Shaping a nanobody against an Asp23 family protein

The target was an Asp23 family protein from Actinomycetes, or possibly one domain of it, with a function related to the cell envelope. Its binding site was mostly helical, combining a small hydrophobic patch with several charged side chains.

Target sequence: MTAAEAAEKIVGALESVDGLRPATWPVERTAAAVDLSPEVVRIRLIATRLPIPPLLDRATEVVRPVLAGTEWANARLRLVVTDLDGAAFA

Starting nanobody: EVQLLESGGGEVQPGGSLRLSCAASGFTLSDFSMGWYRQAPGKQREWVSTILKDGRIIYAESVKGRFTISRDNAKNTLYLQMSSLRAEDTAVYYCAALKYLGKYNLERMYWGQGTLVTVKP

Predicted structure:
């Protein structure tokens, strides 16, 4: 599985996490929110709900299965919330 | 001792269906995040679907609407119902149990030995 394919699968898995979406700015492709290296998988996210820590726990729980059995299975997972959507304040 | 044993693979025509089973022993299946993975010839193993401990289900986009993961806790068995099969679904299918250390770190994966699914061209 290529890094691009892995990024797409990660984005797909994250659709199950209500309250987070991949950060698509400045690039509008959702897979661009994911950077994979052997040591670190970094995912940029926008939060649409508060509080954030439980959302990140859930994100980790759905992303780890995607990476399992790949060269990234043991990479550190770095989740970065880059913005809050106005829906988080409703 | 933890063991996972897959069964139900075989040959099928395009558009056909198969049901894979994964019998678990040595642990309670519902205590783990359980998943199906597949490895096509010449490719790396890829994730197919997961059922989390709390029962939430996620699918790879390539199988959404065609595959259904489920578990039977009384039988300690995980299932994958595959339908609308395509040539690209040809692979060895593996059952896996994921054990986490705390919230963030995968401590261990347990793997079955695999069952072959062949979709004839």
């Amino acid at each position: 599985m290529t890094a691009a394919e892995a990024a797409e699968k990660i984005v797909g898995a994250l659709e199950s996490v209500d309250g987070l979406r991949p950060a698509t700015w400045p690039v509008e492709r959702t897979a661009a929110a994911v950077d994979l290296s052997p040591e670190v998988v970094r995912i940029r996210l926008i939060a649409t709900r508060l509080p954030i820590p439980p959302l990140l726990d859930r994100a980790t729980e759905v992303v780890r299965p995607v990476l399992a059995g790949t060269e990234w299975a043991n990479a550190r997972l770095r989740l970065v919330v880059t913005d809050l959507d106005g829906a988080a304040f409703a | 001792e933890v063991q996972l044993l897959e069964s139900g693979g075989g040959e099928v025509q395009p558009g056909g269906s198969l049901r894979l089973s994964c019998a678990a022993s040595g642990f309670t299946l519902s205590d783990f995040s359980m998943g199906w993975y597949r490895q096509a010839p010449g490719k790396q193993r890829e994730w197919v679907s997961t059922i989390l401990k709390d029962g939430r289900i996620i699918y790879a986009e390539s199988v959404k609407g065609r595959f259904t993961i489920s578990r039977d806790n009384a039988k300690n068995t995980l299932y994958l119902q595959m339908s609308s099969l395509r040539a690209e679904d040809t692979a060895v299918y593996y059952c896996a149990a994921l054990k986490y250390l705390g919230k963030y770190n995968l401590e261990r994966m347990y793997w079955g030995q695999g069952t072959l699914v062949t979709v004839k061209p």

All structures and binding outcomes here were computed, and none rests on a measurement. Residues are numbered sequentially along each chain, without an antibody numbering scheme.

At the start, the binder's Tyr37, Trp47, Thr50 and Leu98 gathered around target Pro65. Its second binding loop, CDR2, met target Arg58, Glu61 and Val62, while its third, CDR3, reached target Asp57, Arg64 and Ala68. Each step made substitutions in the best design so far and was compared with it.

The first step changed threonine 50 to alanine, arginine 56 to glutamine, isoleucine 58 to tyrosine and tyrosine 100 to leucine. Predicted binding was far weaker. The original residues had rested against target Pro65, Arg58, Val62 and Arg64, respectively. The variant could not be placed reliably on the target, and no single substitution could be blamed.

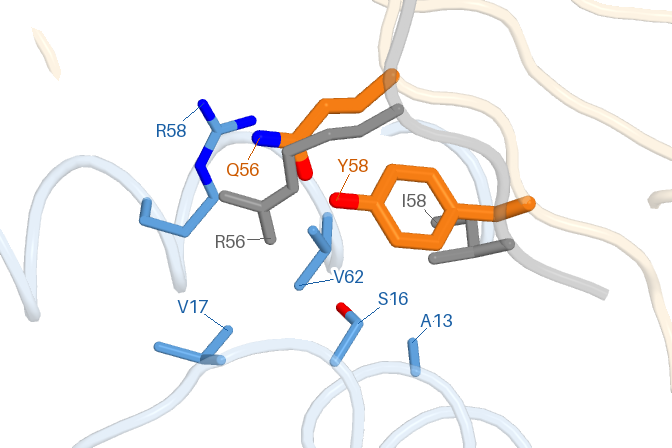
Isoleucine 58 to tyrosine and arginine 56 to glutamine, with old side chains gray, new ones orange and target residues, including Arg58 and Val62, blue. Dashes in these pictures mark polar contacts in a single prediction; some don't hold up in repeat predictions, and the text doesn't count them.

Changing tyrosine 100 to aspartate alone sent computed binding sharply down. The CDR3 ring had lain against target Arg64, and no dependable structure emerged without it. Aspartate might seem a natural partner for arginine, but target Glu61 was also nearby and may have repelled it.

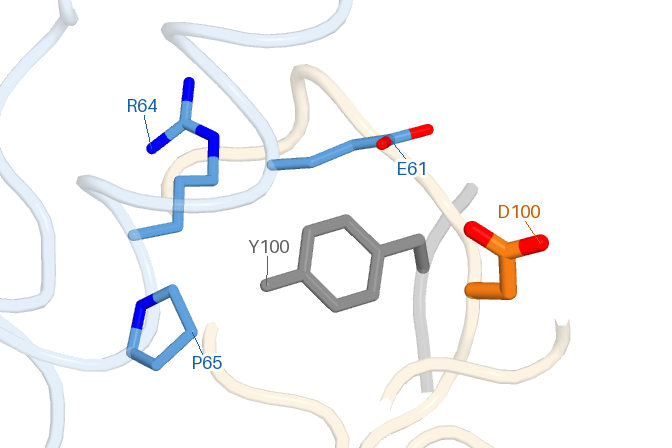
Tyrosine 100 to aspartate, beside target Glu61, Arg64 and Pro65.

Next came arginine 56 to glycine in CDR2, and predicted binding was improved. The arginine had pressed against target Arg58, putting two positive charges together, whereas glycine only grazed it. Relief of that repulsion probably outweighed the lost packing, including that of binder Tyr104 on target Asp57. This variant became the best design so far.

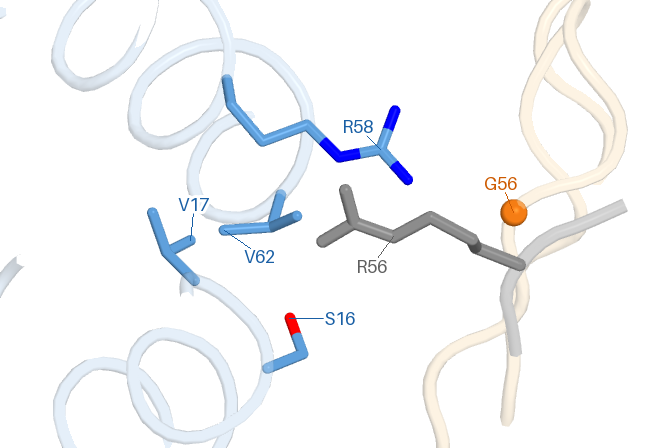
Arginine 56 to glycine, near target Arg58 and Val62.

With tyrosine 104 to threonine and methionine 109 to isoleucine, both in CDR3, the nanobody was predicted to bind more tightly. Tyr104 had touched target Thr60 and made hydrogen bonds to target Asp57 and, through the backbone, Arg64. Threonine gave up those bonds but fitted against both target Asp57 and Thr60, while Ile109 preserved the contact with target Ala68. Either compact, branched side chain may have helped, and both were carried forward.

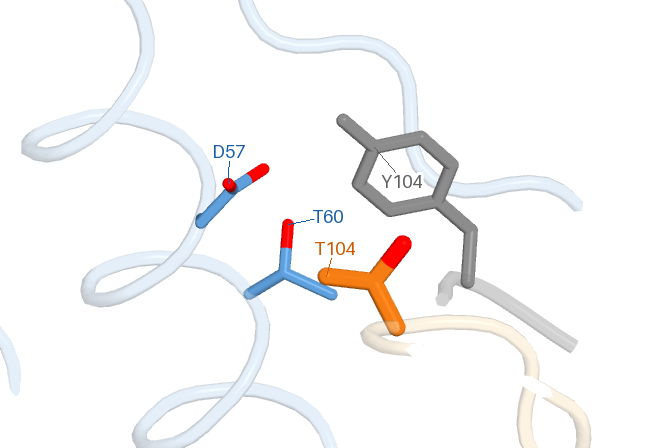
Tyrosine 104 to threonine, with target Asp57 and Thr60.

Changing tyrosine 100 to glutamate reduced predicted binding. The contact with target Arg64 disappeared, glutamate found no lasting partner, and binder Thr104 came away from target Thr60. A second loss with an acid suggested that this position disfavored negative charge.

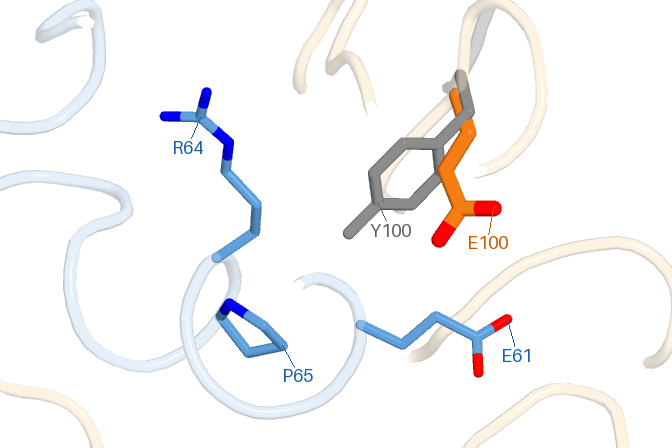
Tyrosine 100 to glutamate, beside target Glu61, Arg64 and Pro65.

Serine 33 to threonine in CDR1, together with tyrosine 100 to threonine, left predicted binding essentially unchanged. Position 33 only brushed target Pro65 either way. Thr100 lost the contact with target Arg64, while binder Ile58 gained one with target Ala13. The ring therefore seemed dispensable here, pointing again to charge as the trouble with the acids. Neither substitution was kept.

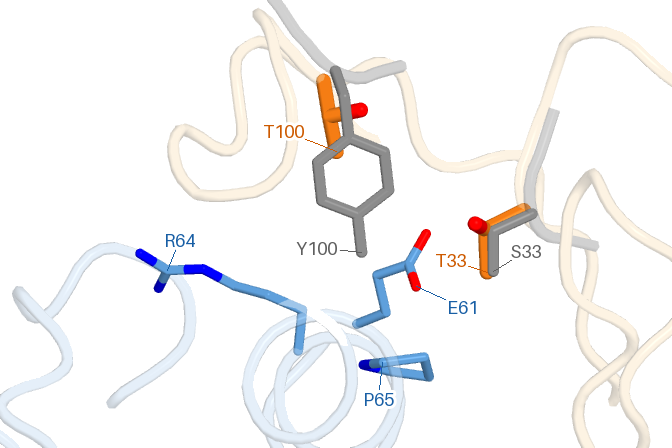
Tyrosine 100 to threonine and serine 33 to threonine, with target Glu61, Arg64 and Pro65.

In CDR2, threonine 50 to phenylalanine and aspartate 54 to glutamate were predicted to destabilize the complex greatly. Phenylalanine still met target Pro65, but Glu54 lost the salt bridge to target Arg58 and merely skimmed target Glu61. A salt bridge depends on reach as well as charge, although crowding by the new ring could also have contributed.

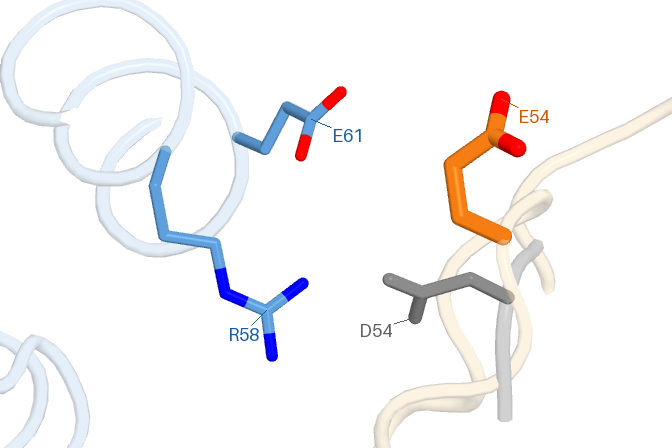
Aspartate 54 to glutamate, near target Arg58 and Glu61.

The next step returned threonine 104 to tyrosine and changed leucine 106 to aspartate. Computed binding went far down. Position 104 traded its packing on target Asp57 and Thr60 for a backbone hydrogen bond to target Arg64. Leu106 had leaned on that arginine, but aspartate made no stable contact. Since tyrosine had been tolerated earlier, losing the leucine was a plausible cause, though it was not tested alone.

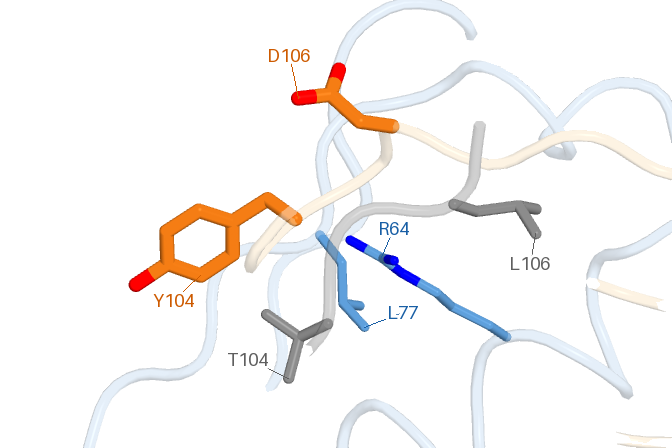
Threonine 104 to tyrosine and leucine 106 to aspartate near target Arg64 and Leu77, with the old binder laid onto the new pose.

Threonine 50 to methionine, tyrosine 100 to alanine, lysine 103 to arginine and isoleucine 109 to methionine together made predicted binding much weaker. The old residues had supplied packing on target Pro65, Arg64 and Ala68 and a salt bridge to target Asp57. The new complex was too uncertain to show which of these had suffered.

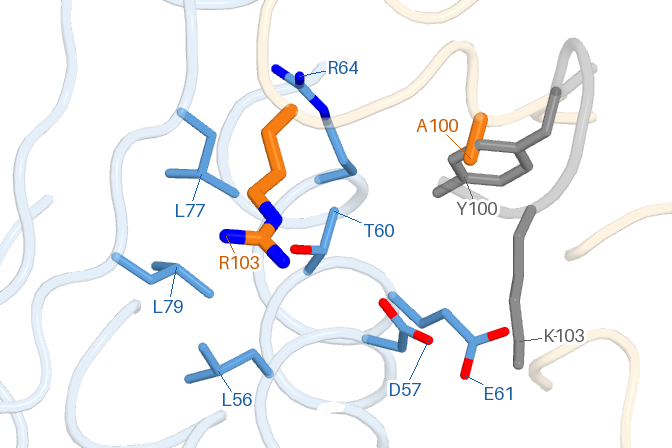
Lysine 103 to arginine and tyrosine 100 to alanine near target Asp57, Thr60 and Arg64, with the variant laid onto the earlier pose.

After lysine 103 to serine and threonine 104 to proline, the nanobody was predicted to bind more weakly. Serine could not replace the salt bridge to target Asp57. Proline stayed against target Thr60 and gained a backbone hydrogen bond to target Arg64, but also let go of the aspartate. That looser hold may explain the decline, which came despite new packing of binder Leu52 on target Arg58.

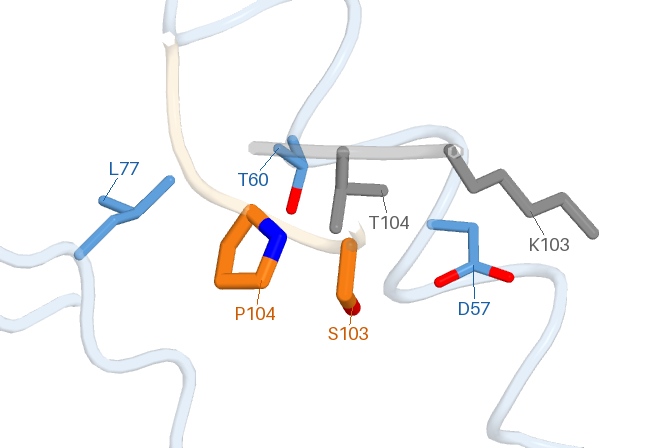
Threonine 104 to proline and lysine 103 to serine, with target Asp57, Thr60 and Leu77.

Another step combined threonine 50 to valine, isoleucine 58 to tyrosine, tyrosine 100 to tryptophan and threonine 104 to histidine. Predicted binding was stronger. Where Ile58 had packed only on target Val62, tyrosine also reached target Ser16, Val17 and Arg58, forming a hydrogen bond with the last. Trp100 extended its position's coverage from target Arg64 to Thr60 and Glu61. Val50 stayed on target Pro65, and His104 exchanged packing on target Asp57 and Thr60 for a backbone hydrogen bond to target Arg64.

Elsewhere, binder Glu46, Trp47 and Leu52 gained packing, while binder Trp111 left target Gly69. The broader aromatic contacts offered a likely explanation, but no substitution was isolated. Tyr58 had also appeared in the first step, a reminder that a group's outcome says little about each member. All four were carried forward.

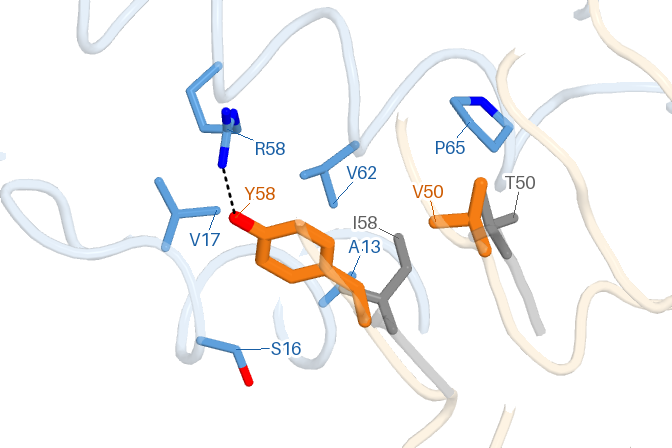
Isoleucine 58 to tyrosine and threonine 50 to valine, with target Ser16, Val17, Arg58, Val62 and Pro65.

Aspartate 54 to arginine with leucine 98 to tyrosine greatly reduced predicted binding. Asp54 had paired with target Arg58, and Leu98 had sat against target Pro65. Charge repulsion and crowding were both reasonable suspects, but there was no trustworthy structure in which to check them.

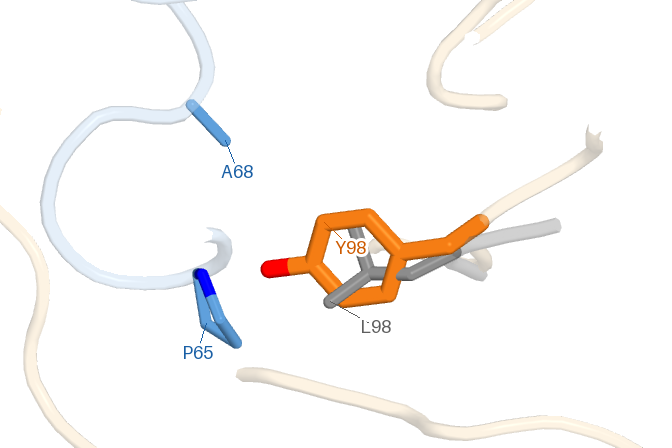
Leucine 98 to tyrosine near target Pro65 and Ala68, with the variant laid onto the earlier pose.

Tyrosine 58 to threonine, tryptophan 100 to serine, lysine 103 to alanine and leucine 106 to aspartate drove computed binding steeply down. The variant's placement was unresolved. It lacked both broad rings, the charge that paired with target Asp57 and the leucine on target Arg64, so several losses may have added up.

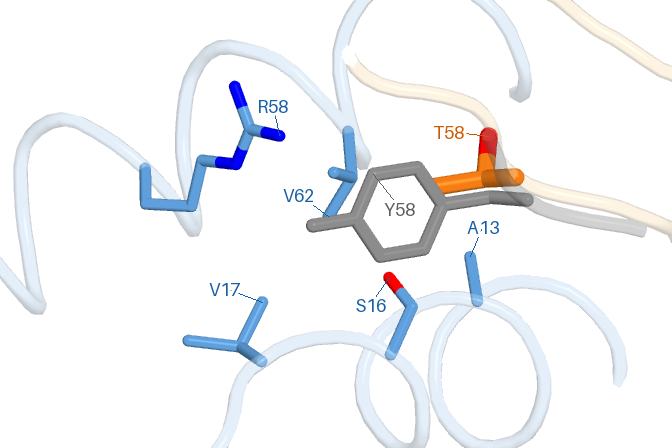
Tyrosine 58 to threonine, near target Ser16, Val17, Arg58 and Val62.

Histidine 104 to glycine and leucine 106 to tryptophan were predicted to destabilize the complex severely. Both original residues had engaged target Arg64, and the new contacts could not be established. Glycine may have loosened CDR3, or tryptophan may have been too large for the leucine's place.

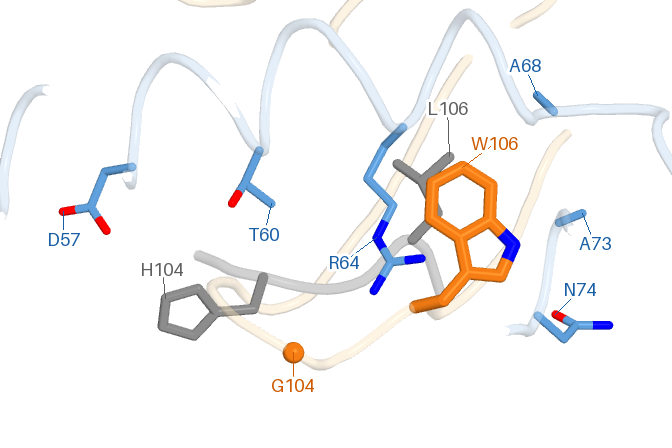
Leucine 106 to tryptophan and histidine 104 to glycine, with target Thr60, Arg64 and Ala68.

The next variant carried glycine 35 to serine, tyrosine 58 to threonine, tryptophan 100 to serine and asparagine 105 to glycine. It was predicted to bind far more weakly. Thr58 met target Ala13 and hydrogen bonded to target Ser16, but no longer reached target Val17, Arg58 or Val62. Ser100 held nothing steadily, Gly105 lost a hydrogen bond to target Arg64, and Ser35 added only a glancing touch on target Pro65. The framework links from binder Glu46 to target Lys9 and binder Lys64 to target Ser16 also vanished, suggesting a widely loosened interface.

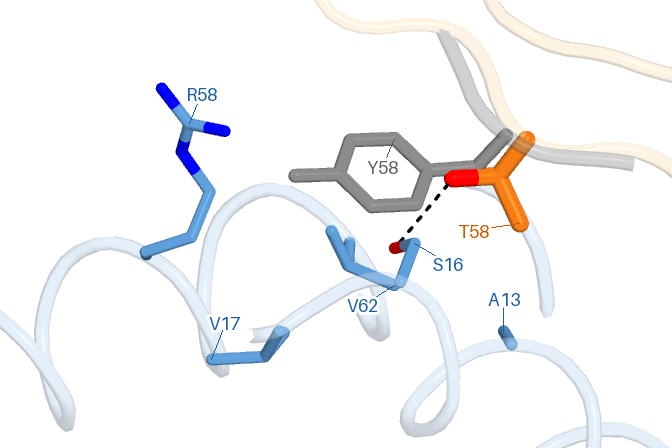
Tyrosine 58 to threonine, with target Ala13, Ser16 and Arg58.

With tyrosine 58 to isoleucine, tryptophan 100 to isoleucine, leucine 101 to glycine and asparagine 105 to glycine, predicted binding was much reduced. Ile58 still packed on target Ala13, Ser16 and Val62, and Ile100 on target Glu61, Arg64 and Pro65. However, the hydrogen bonds from position 58 to target Arg58 and from position 105 to target Arg64 were gone. Position 101 had no lasting contact either way, though two glycines may have made the loop too flexible.

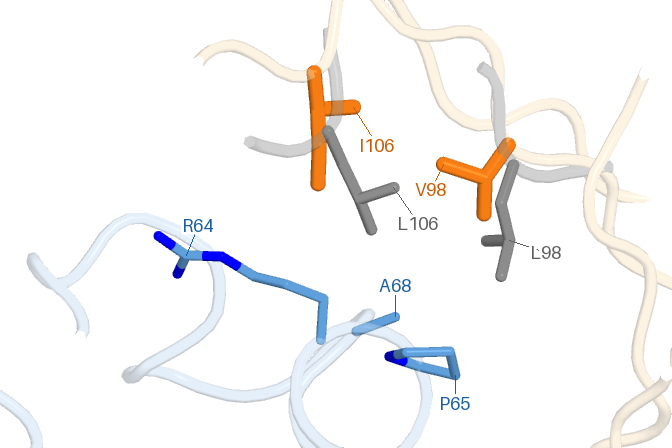
Tyrosine 58 to isoleucine, with target Ala13, Ser16, Arg58 and Val62.

Leucine 98 to valine and leucine 106 to isoleucine made predicted binding far weaker. The leucines had touched target Pro65 and Arg64, respectively, and the variant had no reliable bound arrangement. Both replacements were still hydrophobic but branched closer to the backbone, so shape probably mattered at one or both positions.

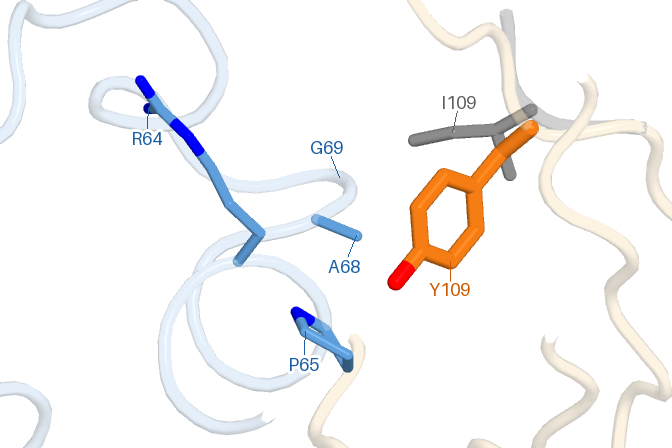
Leucine 106 to isoleucine and leucine 98 to valine near target Arg64, Pro65 and Ala68, with the variant laid onto the earlier pose.

On changing isoleucine 109 to tyrosine alone, computed binding went sharply down. Isoleucine, like methionine before it, had nestled against target Ala68. A rigid ring may not have fitted there, although the modelled complex was too doubtful to confirm a clash.

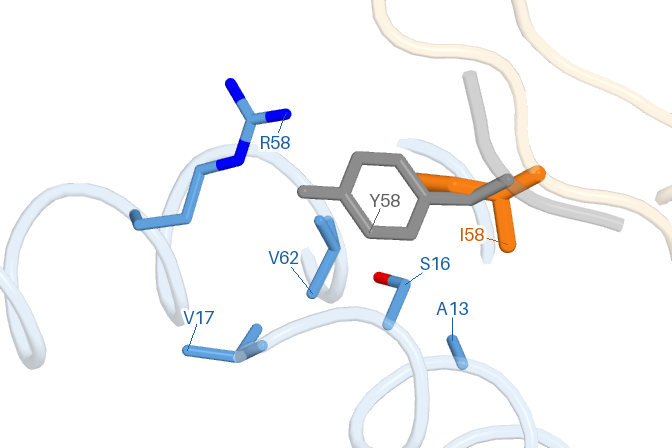
Isoleucine 109 to tyrosine near target Ala68 and Gly69, with the variant laid onto the earlier pose.

Leucine 52 to isoleucine with tyrosine 58 to glutamate left predicted binding greatly reduced. Leu52 had lain against target Arg58 and Glu61, and the new contacts remained uncertain. Glutamate could in principle pair with that arginine, but would probably be a poor cover for target Val17 and Val62.

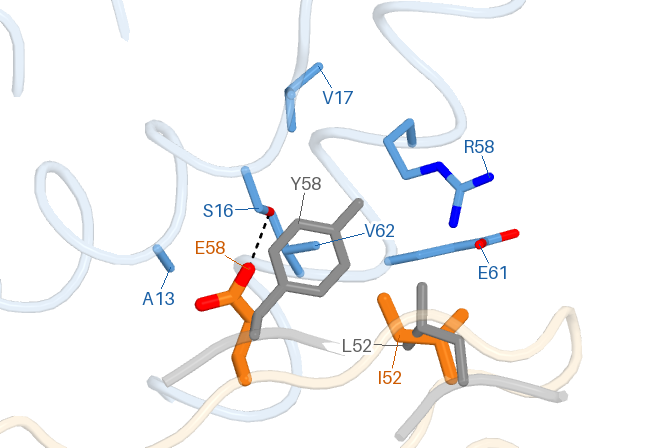
Tyrosine 58 to glutamate and leucine 52 to isoleucine, with target Val17, Arg58, Glu61 and Val62.

The best design overall came from the eleventh step and was predicted to bind far more tightly than the start. It differed by threonine 50 to valine, arginine 56 to glycine, isoleucine 58 to tyrosine, tyrosine 100 to tryptophan, tyrosine 104 to histidine and methionine 109 to isoleucine.

Final nanobody: EVQLLESGGGEVQPGGSLRLSCAASGFTLSDFSMGWYRQAPGKQREWVSVILKDGGIYYAESVKGRFTISRDNAKNTLYLQMSSLRAEDTAVYYCAALKWLGKHNLERIYWGQGTLVTVKP

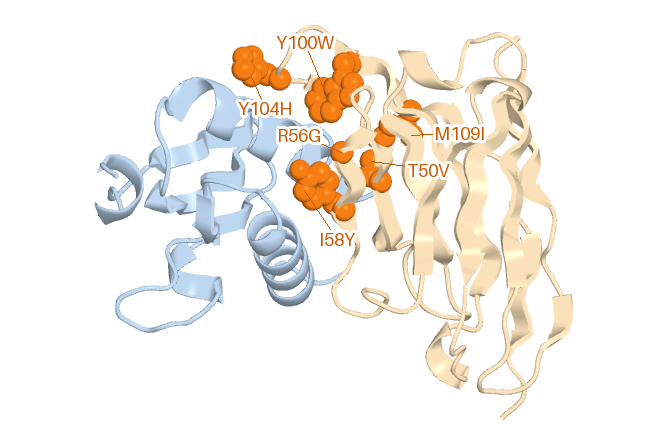
The whole final complex, with the target pale blue, the binder pale orange and side chains that differ from the start as orange spheres.

The predictions favored a binder that covered target Pro65 and Ala68 with framework Tyr37 and Trp47 and modest aliphatic side chains: valine at 50, leucine at 98 and isoleucine at 109. Around that core they favored broad aromatics, with tyrosine at 58 spanning target Ser16, Val17, Arg58 and Val62, and tryptophan at 100 lying across target Thr60, Glu61 and Arg64. Binder Leu106 and hydrogen bonds from positions 104 and 105 further held target Arg64. Salt bridges joined binder Glu46, Asp54 and Lys103 to target Lys9, Arg58 and Asp57, respectively.

The clearest things to avoid, each tested alone, were arginine at binder position 56, an acid at 100 and tyrosine at 109. Grouped substitutions argued more tentatively against bulk at 50, replacing the leucines at 98 and 106, adding glycines to CDR3 and disturbing the salt bridges. Overall, predicted binding was strongest with a snug hydrophobic center, wide rings beside it and complementary charges at the rim.